Interviewer: What chemical problem does this site pose for a binder?

Designer: The target, a DUF3127 domain-containing protein from Bacteroidota, presents a strand edge whose backbone needs hydrogen-bond partners, with charged and aromatic side chains nearby. A binder has to replace the water around those polar groups while fitting against the rings. The structures and effects discussed here are a model's predictions, plausible but untested by experiment.

Interviewer: The target sequence is MNLEITGKVVQLGQRQTGEGRNGPWVKQELIIESEDQYPRKVCLMCWGERSDEAKTFVPGEKIKAGINIESREYNGRWFTDVKVWKFEKVSSAPVASALNEPPYPEDFTENQSMEDDLPF

The starting minibinder is GPSDAEIARRARGVVRRARRAIEGPNDEYIVSLGAGMSPDETERTARAIAREARRQGFAAEVLPYSPELSPNPDAVLLVRIRPRQ

A model of the two together, with the target as the first chain:
């Protein structure tokens, strides 16, 4: 599944680090807002190296992210994450509007790490 | 099971890692416990970690597992370590 989202950085959200049976981990929320006719805020979930990258963005900066939308069930409730597997800065090409309009052939730099975006 | 001294030593190590990881007021450190541990060891370890974190000036809570707080689904208890408010 190769989904992308483009938006303007609003703020960082919660940062959590931790450890458990499978070793250390780090998670960072990054809030963006879409720049279409009906703007929406999206909380992006950034793990590992993506968390470090997320901390480098400033409010107002336009970004493009490759994402996976994943859900898990716990005690009869479903929890959905919008997980980032790749960040790009928005180029001078017209891909800035590309959340729903990706006509430019941009896959020559695309990382196909959706199933291996978790280092542990 | 492990002695109180071994558990205390582990707790000091955990809190040392938490101190390194917590860099700002929005940062938290979540310790996931229970996998491969008896209920007694799990509780004793959680309490030791929370006590040590508080001793070193952090806020600490022992909580049941929640998927919102930990990626480790086999955990039973979590210790949530945060900067003091």
């Amino acid at each position: 599944m190769n989904l992308e989202i483009t938006g303007k950085v609003v703020q960082l959200g919660q940062r959590q680090t931790g450890e458990g049976r499978n070793g250390p981990w780090v998670k960072q929320e990054l809030i963006i807002e879409s720049e279409d006719q009906y703007p929406r805020k999206v909380c992006l979930m950034c793990w590992g190296e993506r968390s470090d990258e997320a901390k480098t963005f400033v409010p107002g900066e336009k970004i493009k992210a490759g994402i996976n939308i994943e859900s898990r069930e716990y005690n009869g409730r479903w929890f959905t994450d919008v997980k980032v597997w790749k960040f790009e800065k928005v180029s001078s090409a017209p891909v800035a509007s590309a959340l729903n309009e990706p006509p430019y052939p941009e896959d020559f730099t695309e990382n196909q790490s959706m199933e291996d975006d978790l280092p542990f | 099971g492990p002695s109180d001294a071994e558990i205390a030593r582990r707790a000091r190590g955990v809190v040392r890692r938490a101190r390194r990881a917590i860099e700002g007021p929005n940062d938290e450190y979540i310790v996931s416990l229970g996998a491969g541990m008896s209920p007694d060891e799990t509780e004793r370890t959680a309490r030791a970690i929370a006590r040590e974190a508080r001793r070193q000036g952090f806020a600490a809570e022992v909580l049941p597992y929640s998927p919102e707080l930990s990626p480790n689904p086999d955990a039973v208890l979590l210790v949530r370590i945060r900067p003091r408010q």

How do they meet?

Designer: The binder's first strand pairs, through E28, I30 and S32, with the backbone of target R15, T17 and E19. Its first helix lies alongside, and a loop spanning binder positions 65 to 74 reaches the target's aromatic residues.

Interviewer: With that as the working design, what does N26P+Y29V+P67L do?

Designer: Predicted affinity falls sharply, and the model cannot place the binder reliably. Originally, binder N26 makes a backbone hydrogen bond to target Q14, Y29 covers target T17 through E19, and P67 rests against target Y74 and F79. Removing an aromatic ring and relocating a proline could disturb both packing and backbone shape.

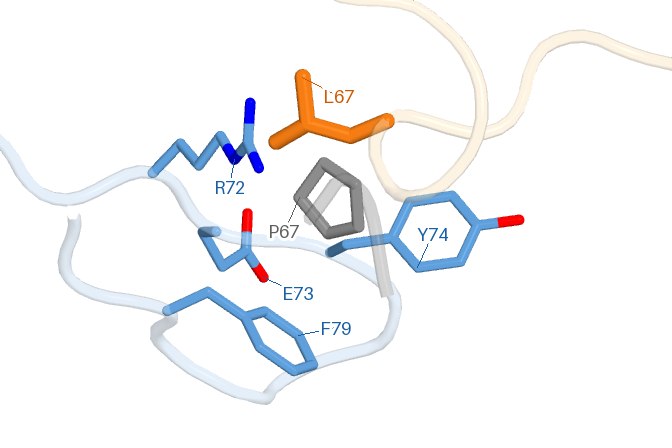
P67L is shown near target R72, Y74 and F79, with the old side chain gray, the new one orange and target residues blue. Only one of the repeated predictions is pictured each time, with dashes for its possible hydrogen bonds; the discussion ignores those that don't recur across predictions.

Interviewer: How about A21G+E23R+P67M?

Designer: It gives a predicted loss. Glycine gives up alanine's contact with target T17, and reversing the charge at binder position 23 removes a salt bridge to target K55. Methionine still reaches target Y74 and F79 but lacks proline's backbone hydrogen bond to target R72. Any of these could contribute.

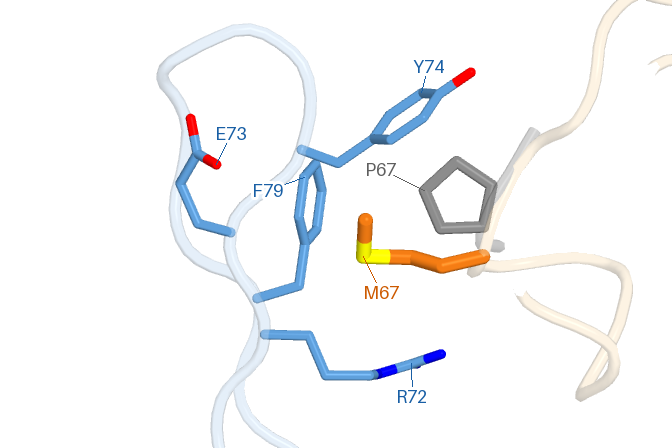
P67M is shown beside target R72, Y74 and F79.

Interviewer: What happens with I30R+S70N?

Designer: Predicted affinity falls. Binder R30 keeps the strand pairing and the contact with target W25, while position 70 goes from grazing that ring to grazing target R72. The contacts leave the loss unexplained, though a charged side chain may suit this spot less than isoleucine does.

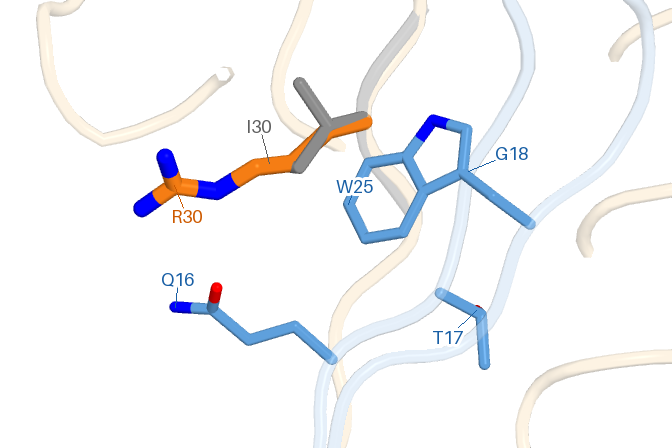
I30R is shown with target Q16, T17 and W25, the old binder overlaid on the new pose.

Interviewer: And A35Q alone?

Designer: Predicted affinity holds steady. Either side chain lies against target R21, so the longer, polar one seems to add little. The working design keeps alanine.

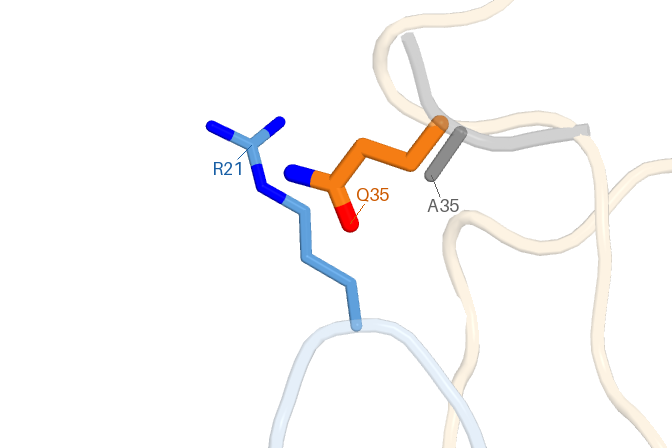
A35Q is shown next to target R21.

Interviewer: What comes of R17L+D27G+I30M?

Designer: A large predicted loss, with no dependable pose. Leucine cannot reproduce the salt bridge from binder R17 to target E19, nor glycine the one from binder D27 to target R15. Glycine and methionine may also loosen the pairing strand, but these effects cannot be separated.

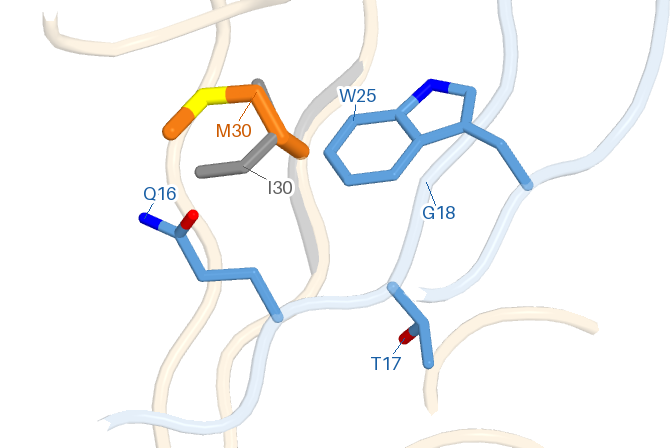
I30M is shown with target Q16, T17 and W25, the variant overlaid on the earlier design's pose.

Interviewer: Where does I30L+Y65L+L69Y lead?

Designer: To a fall in predicted affinity. Binder L30 preserves the strand pairing and adds contact with target Q16, while Y69, like the leucine before it, only brushes target Q16 and W25. Binder position 65 trades packing against target Y74 for a backbone hydrogen bond. Losing that contact between rings is one possible cost.

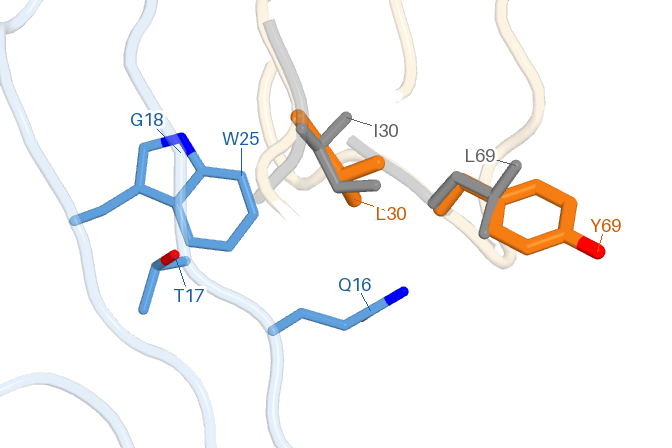
I30L+L69Y is shown near target Q16, T17 and W25.

Interviewer: What does S32Y do?

Designer: Predicted affinity falls. Backbone pairing with target E19 survives, and the tyrosine reaches target W25, but binder P71 loses its contact with that tryptophan. The new ring may be displacing a better partner.

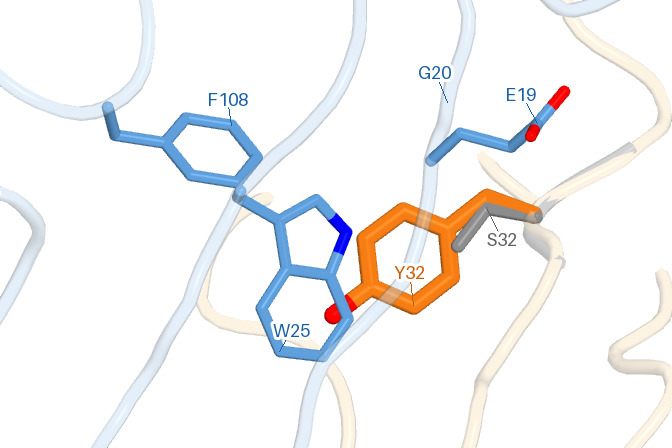
S32Y is shown with target E19, G20 and W25, the old binder overlaid on the new pose.

Interviewer: How does R17H+E68D+P73R fare?

Designer: Predicted affinity rises, and this variant becomes the working design. Histidine turns the salt bridge with target E19 into a hydrogen bond. Aspartate keeps the backbone bond to target K27, though here it misses target F79. Binder R73 reaches target R72 despite their like charges, where proline had no steady partner. Added surface or a freer loop might help, but the contacts single out no replacement.

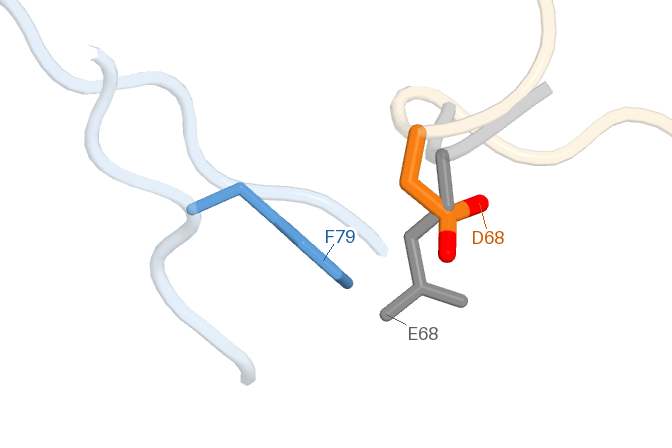
E68D is shown beside target F79.

Interviewer: From there, what about R73K?

Designer: There is no appreciable predicted change, so arginine stays. Lysine only skims target R72, perhaps giving up some packing and some repulsion together.

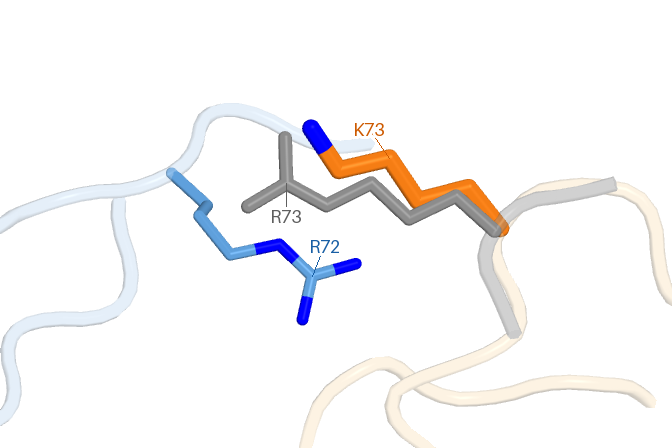
R73K is shown near target R72.

Interviewer: And L69I?

Designer: That brings a predicted gain and is carried forward. Leucine only brushes target Q16 and W25, whereas isoleucine makes a backbone hydrogen bond to target K27. Binder P67 also settles against target R72, and binder E28 gains a hydrogen bond to target Q14. Isoleucine branches close to the backbone, so it may help by shaping the loop.

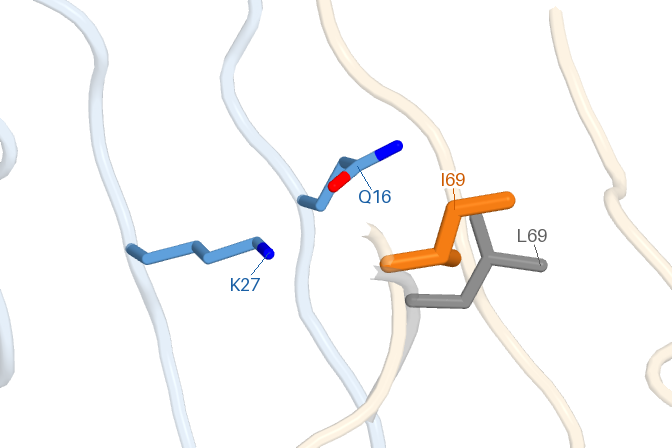
L69I is shown with target Q16 and K27.

Interviewer: What follows from E28V+P67E+P71S?

Designer: Predicted affinity falls steeply, and no reliable pose emerges. Valine cannot make the side-chain hydrogen bonds that binder E28 offers target Q14 and Q16. The prolines, which lie against target Y74, F79, W25 and W47, give way to polar, more flexible residues. Strand and loop probably both suffer.

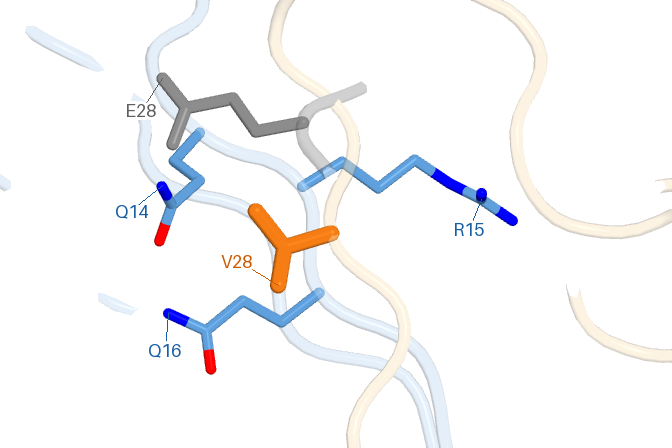
E28V is shown beside target Q14, R15 and Q16.

Interviewer: What about D68E+P71F?

Designer: The predicted loss is large. Proline sits against target W25 and W47, whereas phenylalanine meets target M45, W47 and R72 in a shifted pose. Binder positions 68 and 69 lose their backbone bonds to target K27. Since E68 makes its bond in the starting design, the bulky ring is the likelier cause, though it is not isolated.

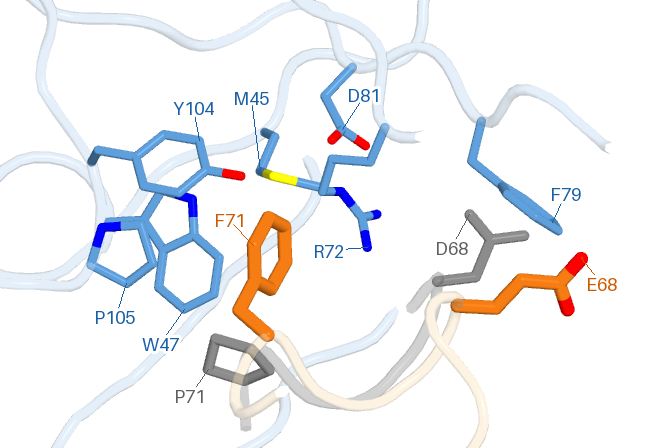
D68E+P71F is shown among target M45, W47, R72 and F79.

Interviewer: How does P67H+D68Q compare?

Designer: Predicted affinity drops a long way. Glutamine retains aspartate's contacts with target K27 and F79. Histidine still lies against target R72, Y74 and F79, but the backbone bond to that arginine goes, and binder Y65 leaves target Y74. Proline's rigidity may be organizing the neighboring loop.

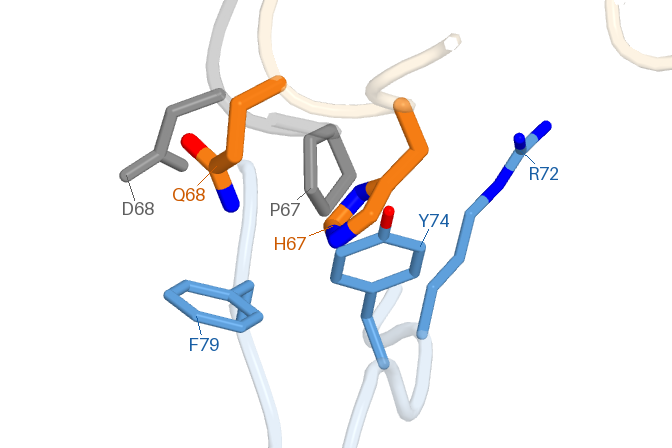
P67H+D68Q is shown with target R72, Y74 and F79.

Interviewer: And Y29S+R73H?

Designer: It produces a large predicted loss. Tyrosine covers target T17 and G18, while serine scarcely reaches the threonine. Histidine also lacks the hydrogen bond that binder R73 now makes to the backbone of target E73. Glycine leaves the target's backbone exposed, which plausibly suits a flat ring.

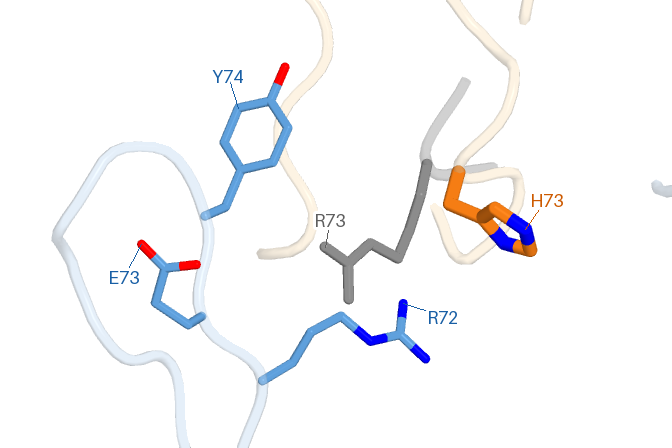
R73H is shown near target R72, E73 and Y74.

Interviewer: What does Y29H+R73Q give?

Designer: Predicted affinity is essentially level, and the working design stands. Histidine covers target T17 through E19 and hydrogen-bonds to both ends of that stretch, while glutamine makes only glancing contacts. The bond to target E73 is absent here too, which suggests that the previous variant suffers mainly from losing the ring at binder position 29.

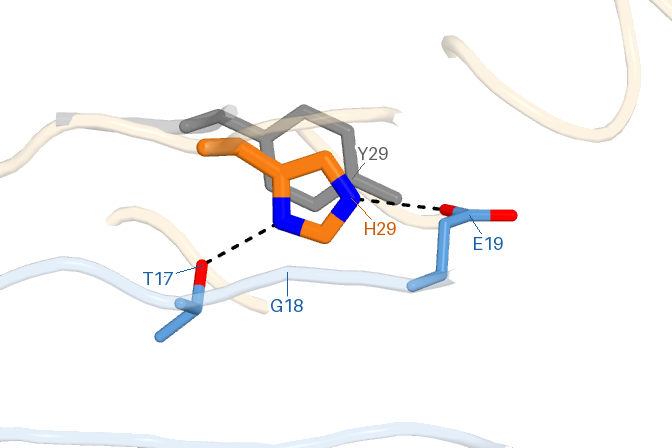
Y29H is shown beside target T17, G18 and E19.

Interviewer: What is the effect of D27E?

Designer: The prediction hardly moves, so aspartate remains. Both acids lie against target R15, and the extra length apparently offers little.

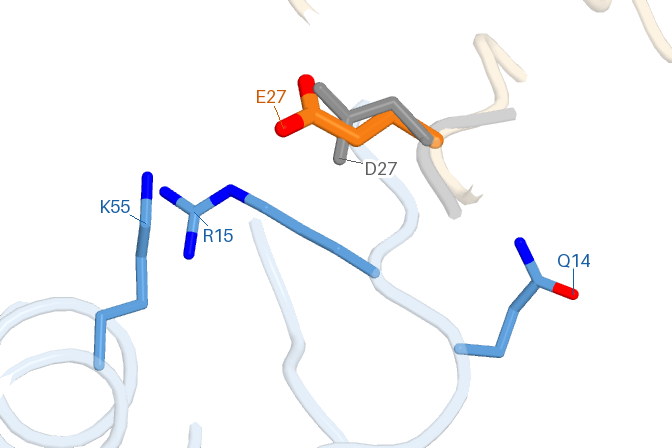
D27E is shown with target Q14, R15 and K55.

Interviewer: How about H17R+N72D?

Designer: Predicted affinity rises, and both replacements are kept. Binder H17 has no steady partner in the working design, and arginine restores the salt bridge to target E19. Binder position 72 exchanges a hydrogen bond to that glutamate's backbone for bonds to target N22 and W25, whose side chains carry donors suited to a carboxylate. Binder Y29 also regains contact with target E19. Either replacement, or both, could be responsible.

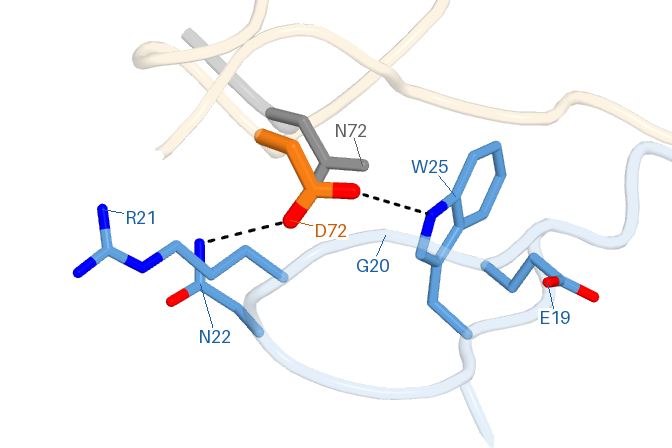
N72D is shown among target E19, N22 and W25.

Interviewer: Which design comes out best overall?

Designer: That one, with a large predicted gain over the start. It carries E68D+L69I+N72D+P73R, position 17 having returned to arginine.

Its sequence is GPSDAEIARRARGVVRRARRAIEGPNDEYIVSLGAGMSPDETERTARAIAREARRQGFAAEVLPYSPDISPDRDAVLLVRIRPRQ

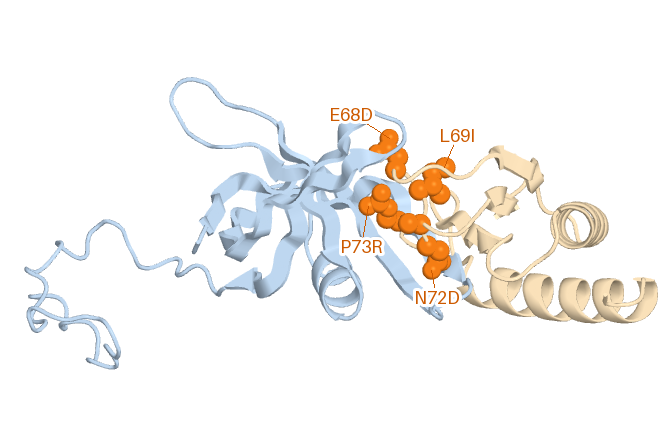
The final complex is shown with the target pale blue, the binder pale orange and side chains that differ from the start as orange spheres.

Interviewer: So what does this target want from a binder?

Designer: The predictions favor a strand paired with target R15, T17 and E19. Along it, they favor glutamate at binder position 28 for target Q14 and Q16, a ring such as tyrosine or histidine at 29, isoleucine at 30 and a small residue at 32. Complementary charges surround it, with binder R17, E23, D27 and D74 facing target E19, K55, R15 and R21, respectively.

In the binder's loop, they favor Y65, P67 and P71 against the target's aromatic rings, I69 with its backbone bond to target K27, and an acceptor such as D72 for target N22 and W25. Binder positions 35 and 73 allow some variation. The predictions argue against a bulky ring at binder position 32 and, on evidence from combined replacements only, against removing the ring at 29, stripping the complementary charges or replacing the prolines at 67 and 71.